The starting design is a 63-residue helical minibinder, modelled against an acyl carrier protein from an unclassified Pseudoclavibacter. Nothing here was measured: every structure and every effect on binding is a prediction.

The target: MTQATRSAIQASLIELVQDEFLDGDEELTHETPLLEWGVLKSIELTRLVNFIETEYRVRVPAEAVIAENMRDINAISSLVENLLAVPASK

The starting binder: PRREIERIRARMSPEMREKLGKIIEFMIRKEGLDELSDEDLYVIYRFFGEDPNSPYFKLLISI

Here is the predicted structure of the unmutated complex.
């Protein structure tokens, strides 16, 4: 259950970054350093947050948007999993 | 989300509106955009209302 959810989260985030931020040309893994490579800039961070909130129906707190959480797909996926563990309804 | 954006703006002081306006201008100019979408603005306004000094704004400026 958790493994399938994590895998789906990572796949969706990789697709978002590849298609929207890299125009589909870059090979990504969950360990590709998105901040270090300059893939996530100011607007990309904002759109990533919107995608997460819309896709998973969660609220990302401003304090969670830190380099440690946004470093790569693995870190972002962990953030999403943590947020999903809180809402039980609605 | 335009309604939520306006609600958040209405609660801000003039000083805070000016500060956020400069951040938005910075983002638009740095990214080479004409404008931000309502969805983008909603996230920015909401985070500013939560904490104008949040890590989000510090990270956003640094990258």
């Amino acid at each position: 259950m958790t493994q399938a959810t994590r895998s789906a989260i990572q796949a969706s985030l990789i697709e978002l970054v590849q298609d929207e931020f890299l125009d589909g040309d870059e090979e990504l893994t969950h360990e590709t350093p998105l901040l270090e490579w300059g893939v996530l800039k100011s607007i990309e961070l904002t759109r990533l947050v919107n995608f997460i909130e819309t896709e998973y129906r969660v609220r990302v707190p401003a304090e969670a948007v830190i380099a440690e959480n946004m470093r790569d797909i693995n870190a972002i996926s962990s953030l999403v999993e943590n947020l999903l563990a809180v809402p039980a309804s609605k | 989300p335009r309604r939520e954006i306006e609600r958040i703006r209405a609660r801000m002081s003039p000083e805070m509106r000016e500060k956020l306006g400069k951040i938005i201008e910075f983002m638009i100019r740095k990214e080479g955009l004409d404008e931000l979408s309502d969805e983008d603005l909603y996230v920015i306004y909401r985070f500013f209302g939560e904490d104008p000094n949040s890590p989000y704004f510090k990270l956003l400026i640094s990258i």

The binder's second helix rests against the target's Ser42 and Ile43. Its third helix runs along the target's helical stretch from Thr46 to Glu53 and reaches the loop at Arg59 and Val60, while its fourth covers the target's Leu45, Val65 and Ile66. Each round mutates the running best, initially this design.

What happens to binding when the binder carries Leu36→Met? It probably stays level. Leucine in this binder loop leans on the target's Ile43, whereas the more flexible methionine only grazes it. The binder's Asp40 picks up contact with Ile43, which may compensate. Leucine stays.

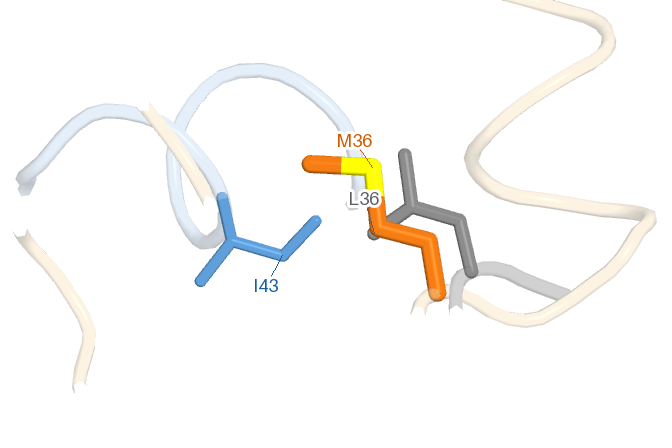
Leu36→Met beside the target's Ile43, with the old side chain in gray, the new one in orange and target residues in blue. Throughout, dashed lines are the polar contacts of just the one model drawn; only those that persist from model to model count as bonds in the text.

Up, down or flat: binding after Asp40→Thr and Tyr56→Asn? Down, in the prediction. Threonine touches the target's Thr46 but gives up aspartate's salt bridge to Arg47. In the fourth helix, tyrosine hydrogen-bonds to the target's Thr46 and covers Val65, while the smaller asparagine turns to Ala62 and Glu63. Losing the ring's cover may hurt, though either mutation could be responsible. Neither is kept.

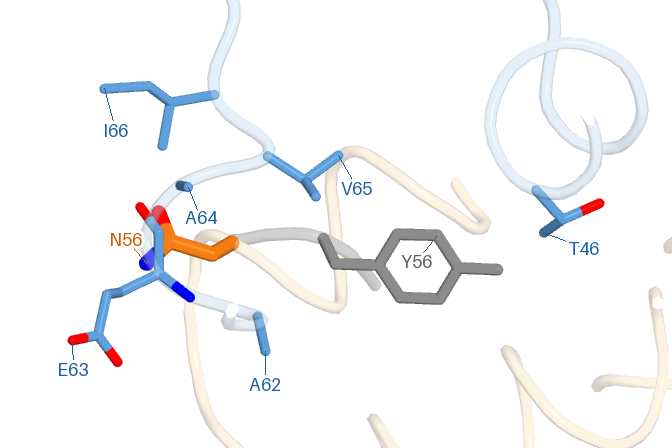
Tyr56→Asn with the target's Thr46 and the stretch from Ala62 to Ile66.

Suppose we swap in Glu31→Ser, Glu50→Arg and Leu60→Met. Would that be an upgrade? No, a predicted downgrade. Serine is too short to keep glutamate's hydrogen bond to the target's Ser42, and hardly reaches Ile43. Arginine trades a hydrogen bond to the target's Ala62 backbone for a salt bridge with Glu53, but brings positive charge close to Arg59. Methionine touches the target's Ser42 as leucine does. The blame can't be divided, and all three are dropped.

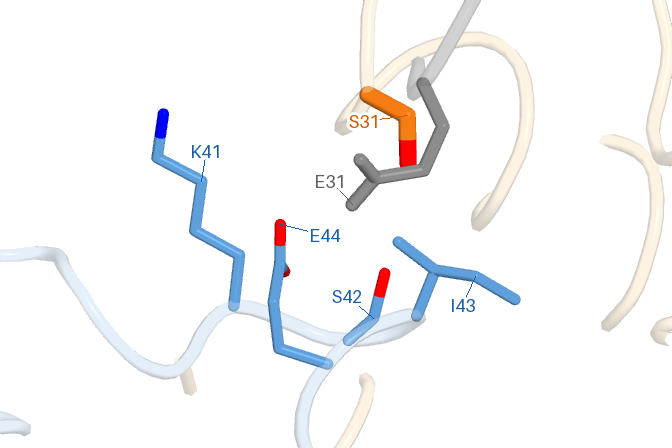
Glu31→Ser beside the target's Lys41, Ser42, Ile43 and Glu44.

If the binder carried Tyr42→Phe, would its binding get stronger? No, it is expected to stay about the same. This third-helix tyrosine only brushes the target's Arg59, and phenylalanine makes no lasting contact. The hydroxyl seems to matter little, and the running best is unchanged.

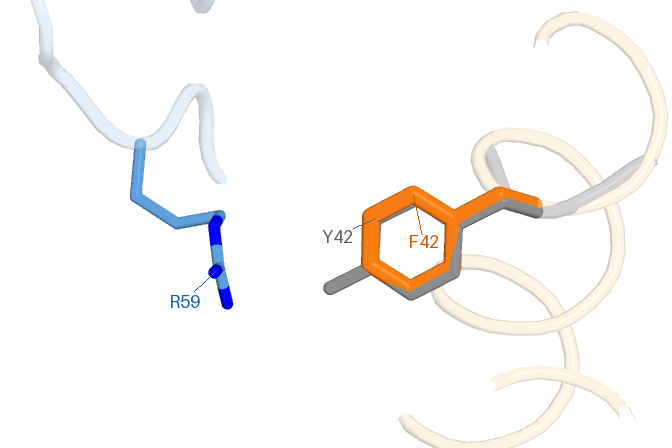
Tyr42→Phe near the target's Arg59.

What verdict describes the predicted effect of Arg46→Pro with Phe47→Leu? Decline, and a steep one. The variant can't be placed on the target with confidence. In the running best, arginine pairs with the target's Glu53 and hydrogen-bonds to the Val60 backbone, while phenylalanine lies across Val49, Val60, Pro61, Ala62 and Val65. Proline can't make those polar links and may distort the third helix, and leucine covers less surface. Both are discarded.

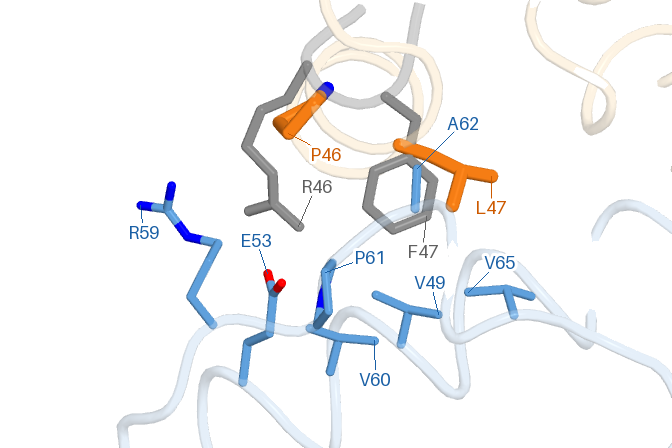
Arg46→Pro and Phe47→Leu overlaid on the earlier design's pose, with target residues including Val49, Glu53, Arg59 and Val60.

What becomes of binding with Glu31→Arg, Ile44→Leu and Phe47→Lys? It probably improves. Glutamate sits near the target's Glu44, a like charge, whereas arginine forms a salt bridge there and still touches Ile43. Leucine keeps isoleucine's contact with the target's Thr46. Lysine gives up much of phenylalanine's hydrophobic contact but pairs with the target's Glu53 and hydrogen-bonds to the Val60 backbone, despite the nearby Arg59. Better charge matching is a plausible explanation, though no single mutation can claim the gain. All three enter the running best.

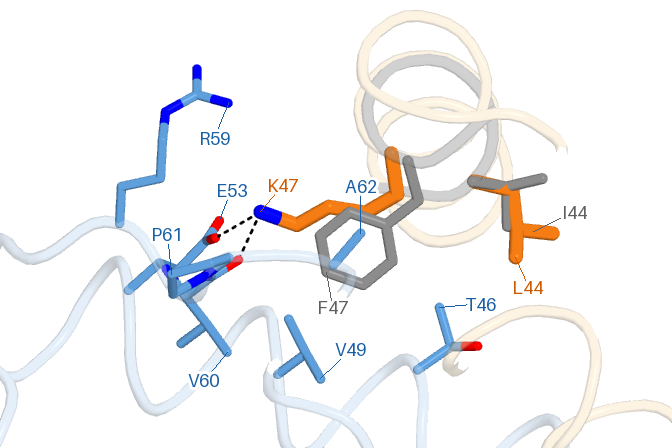
Phe47→Lys and Ile44→Leu with target residues including Thr46, Glu53, Arg59 and Val60.

Does Leu60→Gln send binding up, down or leave it flat? Far down, by the prediction. This fourth-helix leucine nestles against the target's Ser42 and Leu45. Glutamine keeps those neighbors and adds hydrogen bonds to Ser42 and Thr46, which looks attractive. But burying an amide means stripping away its water, and the new bonds may not repay that cost. Leucine remains.

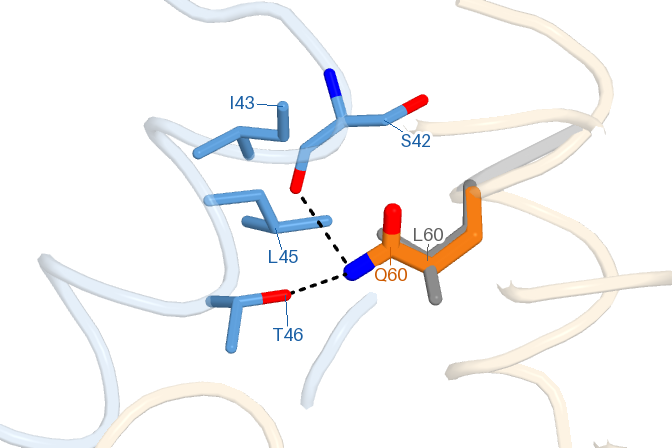
Leu60→Gln among the target's Ser42, Ile43, Leu45 and Thr46.

Would swapping in Leu59→Ile and Ile63→Val be an upgrade? No, a severe predicted downgrade, with no reliable placement on the target. The binder's Leu59 fits among the target's Leu45, Val65, Ile66 and Ala67, and its terminal Ile63 lies against Lys41, Ser42 and Leu45. Both replacements are still hydrophobic, but one branches closer to the backbone and the other is shorter, so shape may be the problem. The pair is set aside.

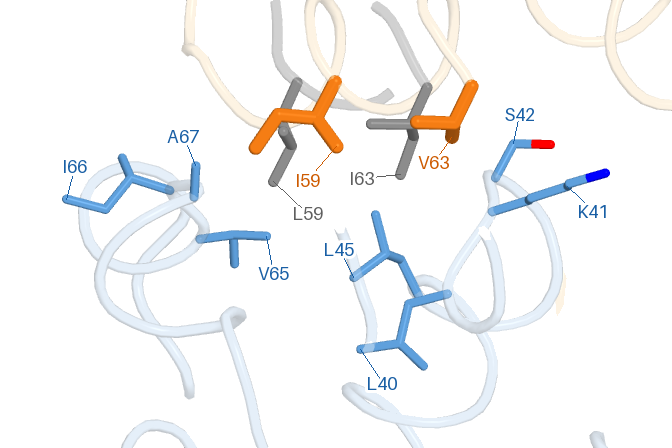
Leu59→Ile and Ile63→Val with target residues including Lys41, Leu45, Val65 and Ile66.

With Arg31→Asp, Val43→Asn and Lys47→Arg, would the binder hold on more tightly? No, it is predicted to weaken greatly. Aspartate hydrogen-bonds to the target's Ile43 backbone but replaces the salt bridge to Glu44 with a like-charge encounter. Asparagine hydrogen-bonds to the target's Asn50, yet loses valine's contacts with Thr46 and Val49. Arginine keeps lysine's pairing with the target's Glu53 but lets go of Val60 and Ala62. Any of these could contribute, and none is carried forward.

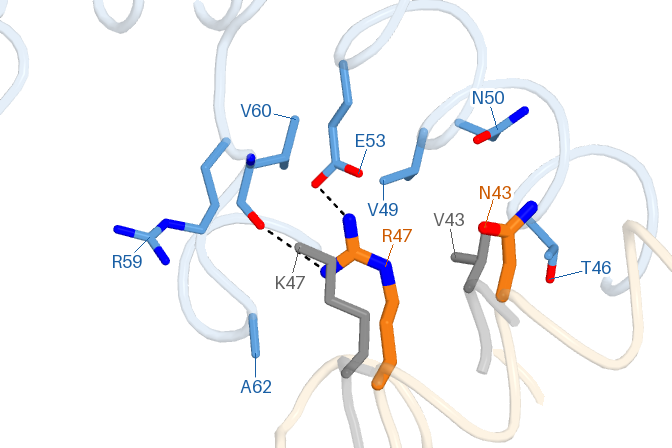
Lys47→Arg and Val43→Asn with target residues including Thr46, Asn50, Glu53 and Val60.

What is the predicted consequence of Glu50→Gly? Decline, and a large one, leaving the binder's position uncertain. In the running best, this glutamate forms a salt bridge with the target's Arg59, which also lies near the binder's positive Lys47. Glycine removes that balancing charge and may loosen the end of the third helix. Glutamate stays.

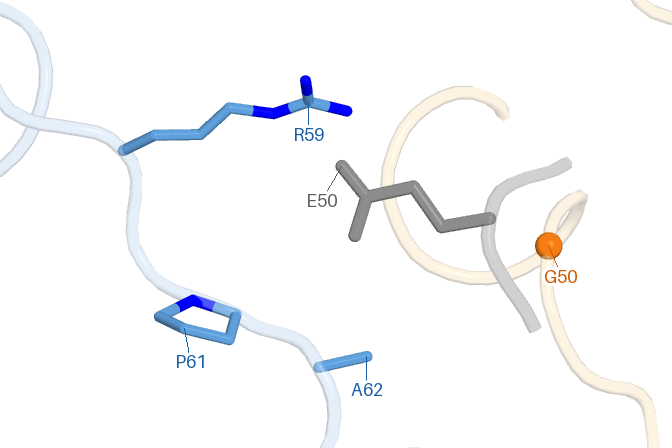
Glu50→Gly beside the target's Arg59, Pro61 and Ala62.

What happens when the binder carries Asp40→Ser, Glu50→Asp and Leu59→Phe? Binding probably deteriorates sharply, and no dependable complex emerges. Serine can't keep aspartate's salt bridge to the target's Arg47. The new aspartate has less reach toward the target's Arg59 than glutamate, and phenylalanine brings a bulky ring to the patch around the target's Leu45 and Val65. The causes can't be separated here, and the running best stands.

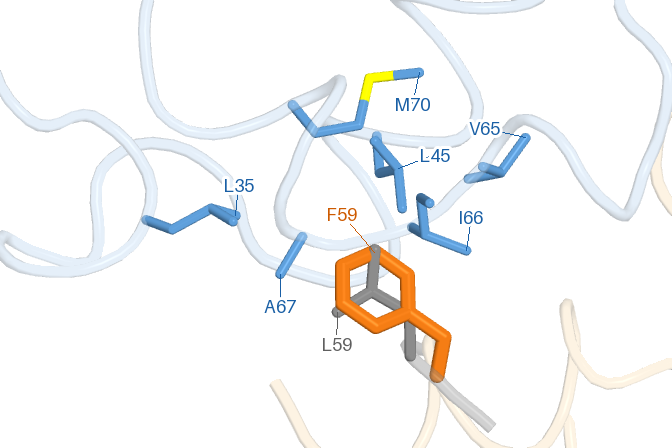
Leu59→Phe with target residues including Leu45, Val65, Ile66 and Met70.

Up, down or flat: binding after Asp40→Ile? Up, the prediction says. Aspartate's salt bridge with the target's Arg47 disappears, but isoleucine still lies against that arginine and also reaches Thr46. An exposed salt bridge competes with water, so covering the nonpolar parts of these side chains may be worth more. Ile40 joins the running best.

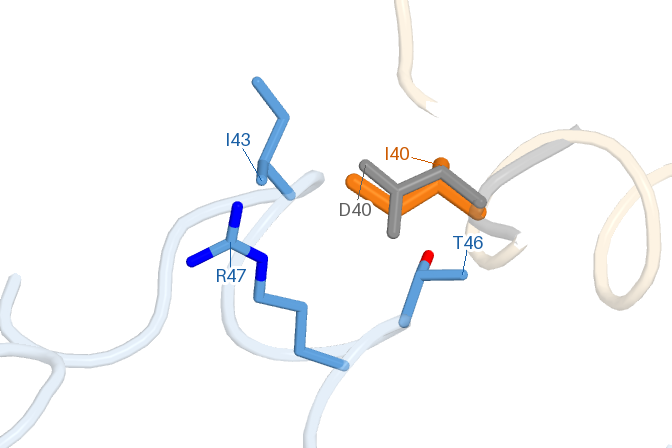
Asp40→Ile facing the target's Ile43, Thr46 and Arg47.

Suppose we bring in Asp38→Glu, Val43→Thr and Tyr56→Phe. Is that an upgrade? No, a predicted downgrade. Neither acid at binder position 38 has a lasting contact with the target. Threonine keeps valine's contact with the target's Thr46 but loses Val49 and Asn50. Phenylalanine still covers the target's Leu45, Ala62 and Val65, losing the hydrogen bond to Thr46 while its backbone gains one with Ala62. The more polar residue at binder position 43 is a suspect, but an unproven one. The set is dropped.

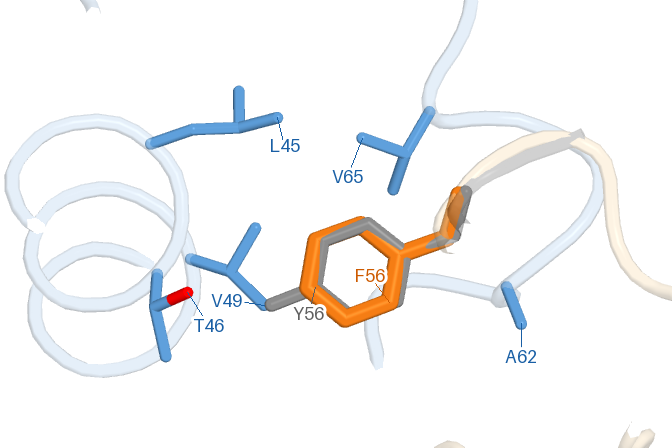
Tyr56→Phe among the target's Leu45, Thr46, Val49, Ala62 and Val65.

If the binder carried Ser54→Thr, would binding strengthen? No, it is expected to weaken a great deal. Serine, in the loop before the binder's fourth helix, touches the target's Ala62. Threonine does too, and adds a hydrogen bond to that residue's backbone. The contacts don't explain the loss, although the extra methyl might strain the loop. Serine is retained.

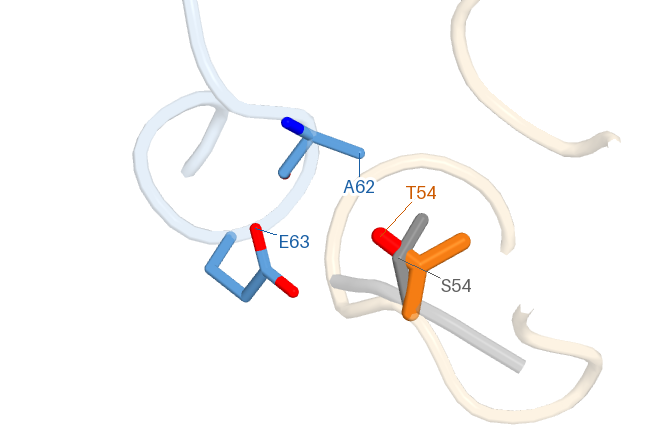
Ser54→Thr next to the target's Ala62 and Glu63.

Which word sums up the predicted effect of Leu59→Phe alone? Decline, by a wide margin. Phenylalanine meets the same target residues as leucine: Leu45, Val65, Ile66 and Ala67. Elsewhere, though, the binder's Lys47 and Glu50 lose their hold on the target's Ala62. The larger ring may shift how the binder sits, which would fit a site that is particular about shape. Leucine stays.

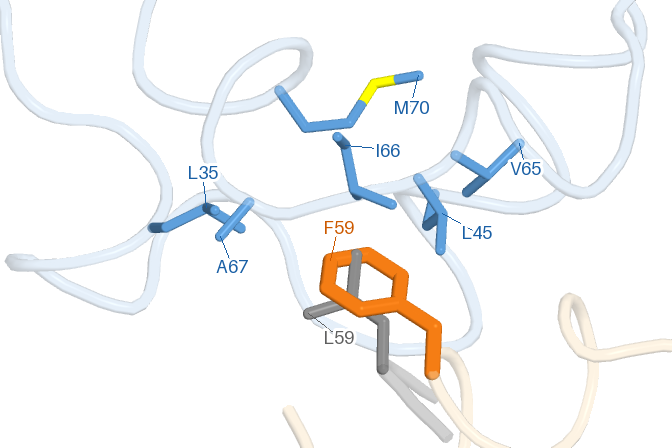
Leu59→Phe with the target's Leu35, Leu45, Val65, Ile66, Ala67 and Met70.

What happens to binding with Gly49→Leu and Tyr56→Phe? It probably improves. Neither glycine nor leucine at binder position 49 keeps a contact with the target, but leucine favors a helix and may steady the third one. Phenylalanine gives up tyrosine's hydrogen bond to the target's Thr46 and rests against it instead, still covering Leu45, Ala62 and Val65. The same mutation appeared in a losing combination, so it can't be credited alone. Both are kept.

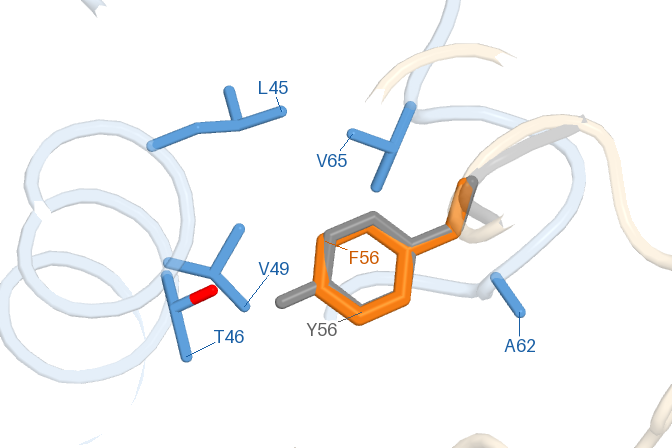
Tyr56→Phe with the target's Leu45, Thr46, Val49, Ala62 and Val65.

The best design overall carries Glu31→Arg, Asp40→Ile, Ile44→Leu, Phe47→Lys, Gly49→Leu and Tyr56→Phe. Its interface is modelled with confidence, and it is predicted to bind far better than the starting design.

Its sequence: PRREIERIRARMSPEMREKLGKIIEFMIRKRGLDELSDEILYVLYRKFLEDPNSPFFKLLISI

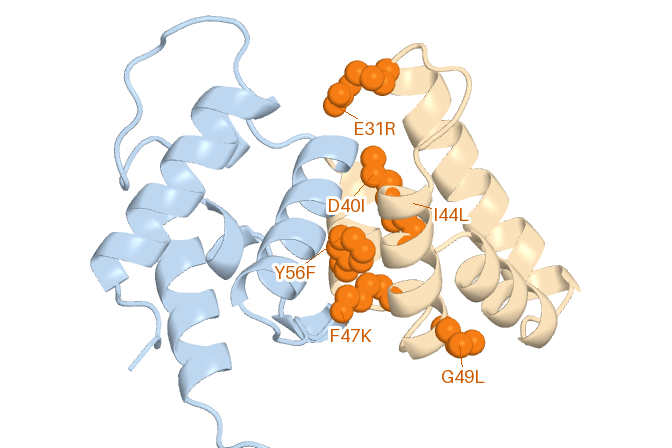
The whole final complex, with the target in pale blue, the binder in pale orange and side chains that differ from the start as orange spheres.

So what does this target want? The predictions favor well-fitted hydrophobic side chains over the target's Leu45, Thr46 and Val65. On the binder, that means leucines at 59 and 60, an aromatic ring at 56, and isoleucine at 40, where it is preferred to a salt-bridging aspartate. The binder's Val43, Leu44 and Ile63 complete that surface, though they were only changed alongside other residues.

Around the edges, the predictions favor complementary charges: the binder's Arg31 for the target's Glu44, its Arg46 and Lys47 for the target's Glu53, and its Glu50 for the target's Arg59. Of these, only Glu50 was tested alone.

The clearest things to avoid in the binder are a bulky ring at 59, a polar amide at 60, glycine at 50 and threonine in place of Ser54. Proline within the third helix also looks risky. On this surface, an extra hydrogen bond is no guarantee of better predicted binding.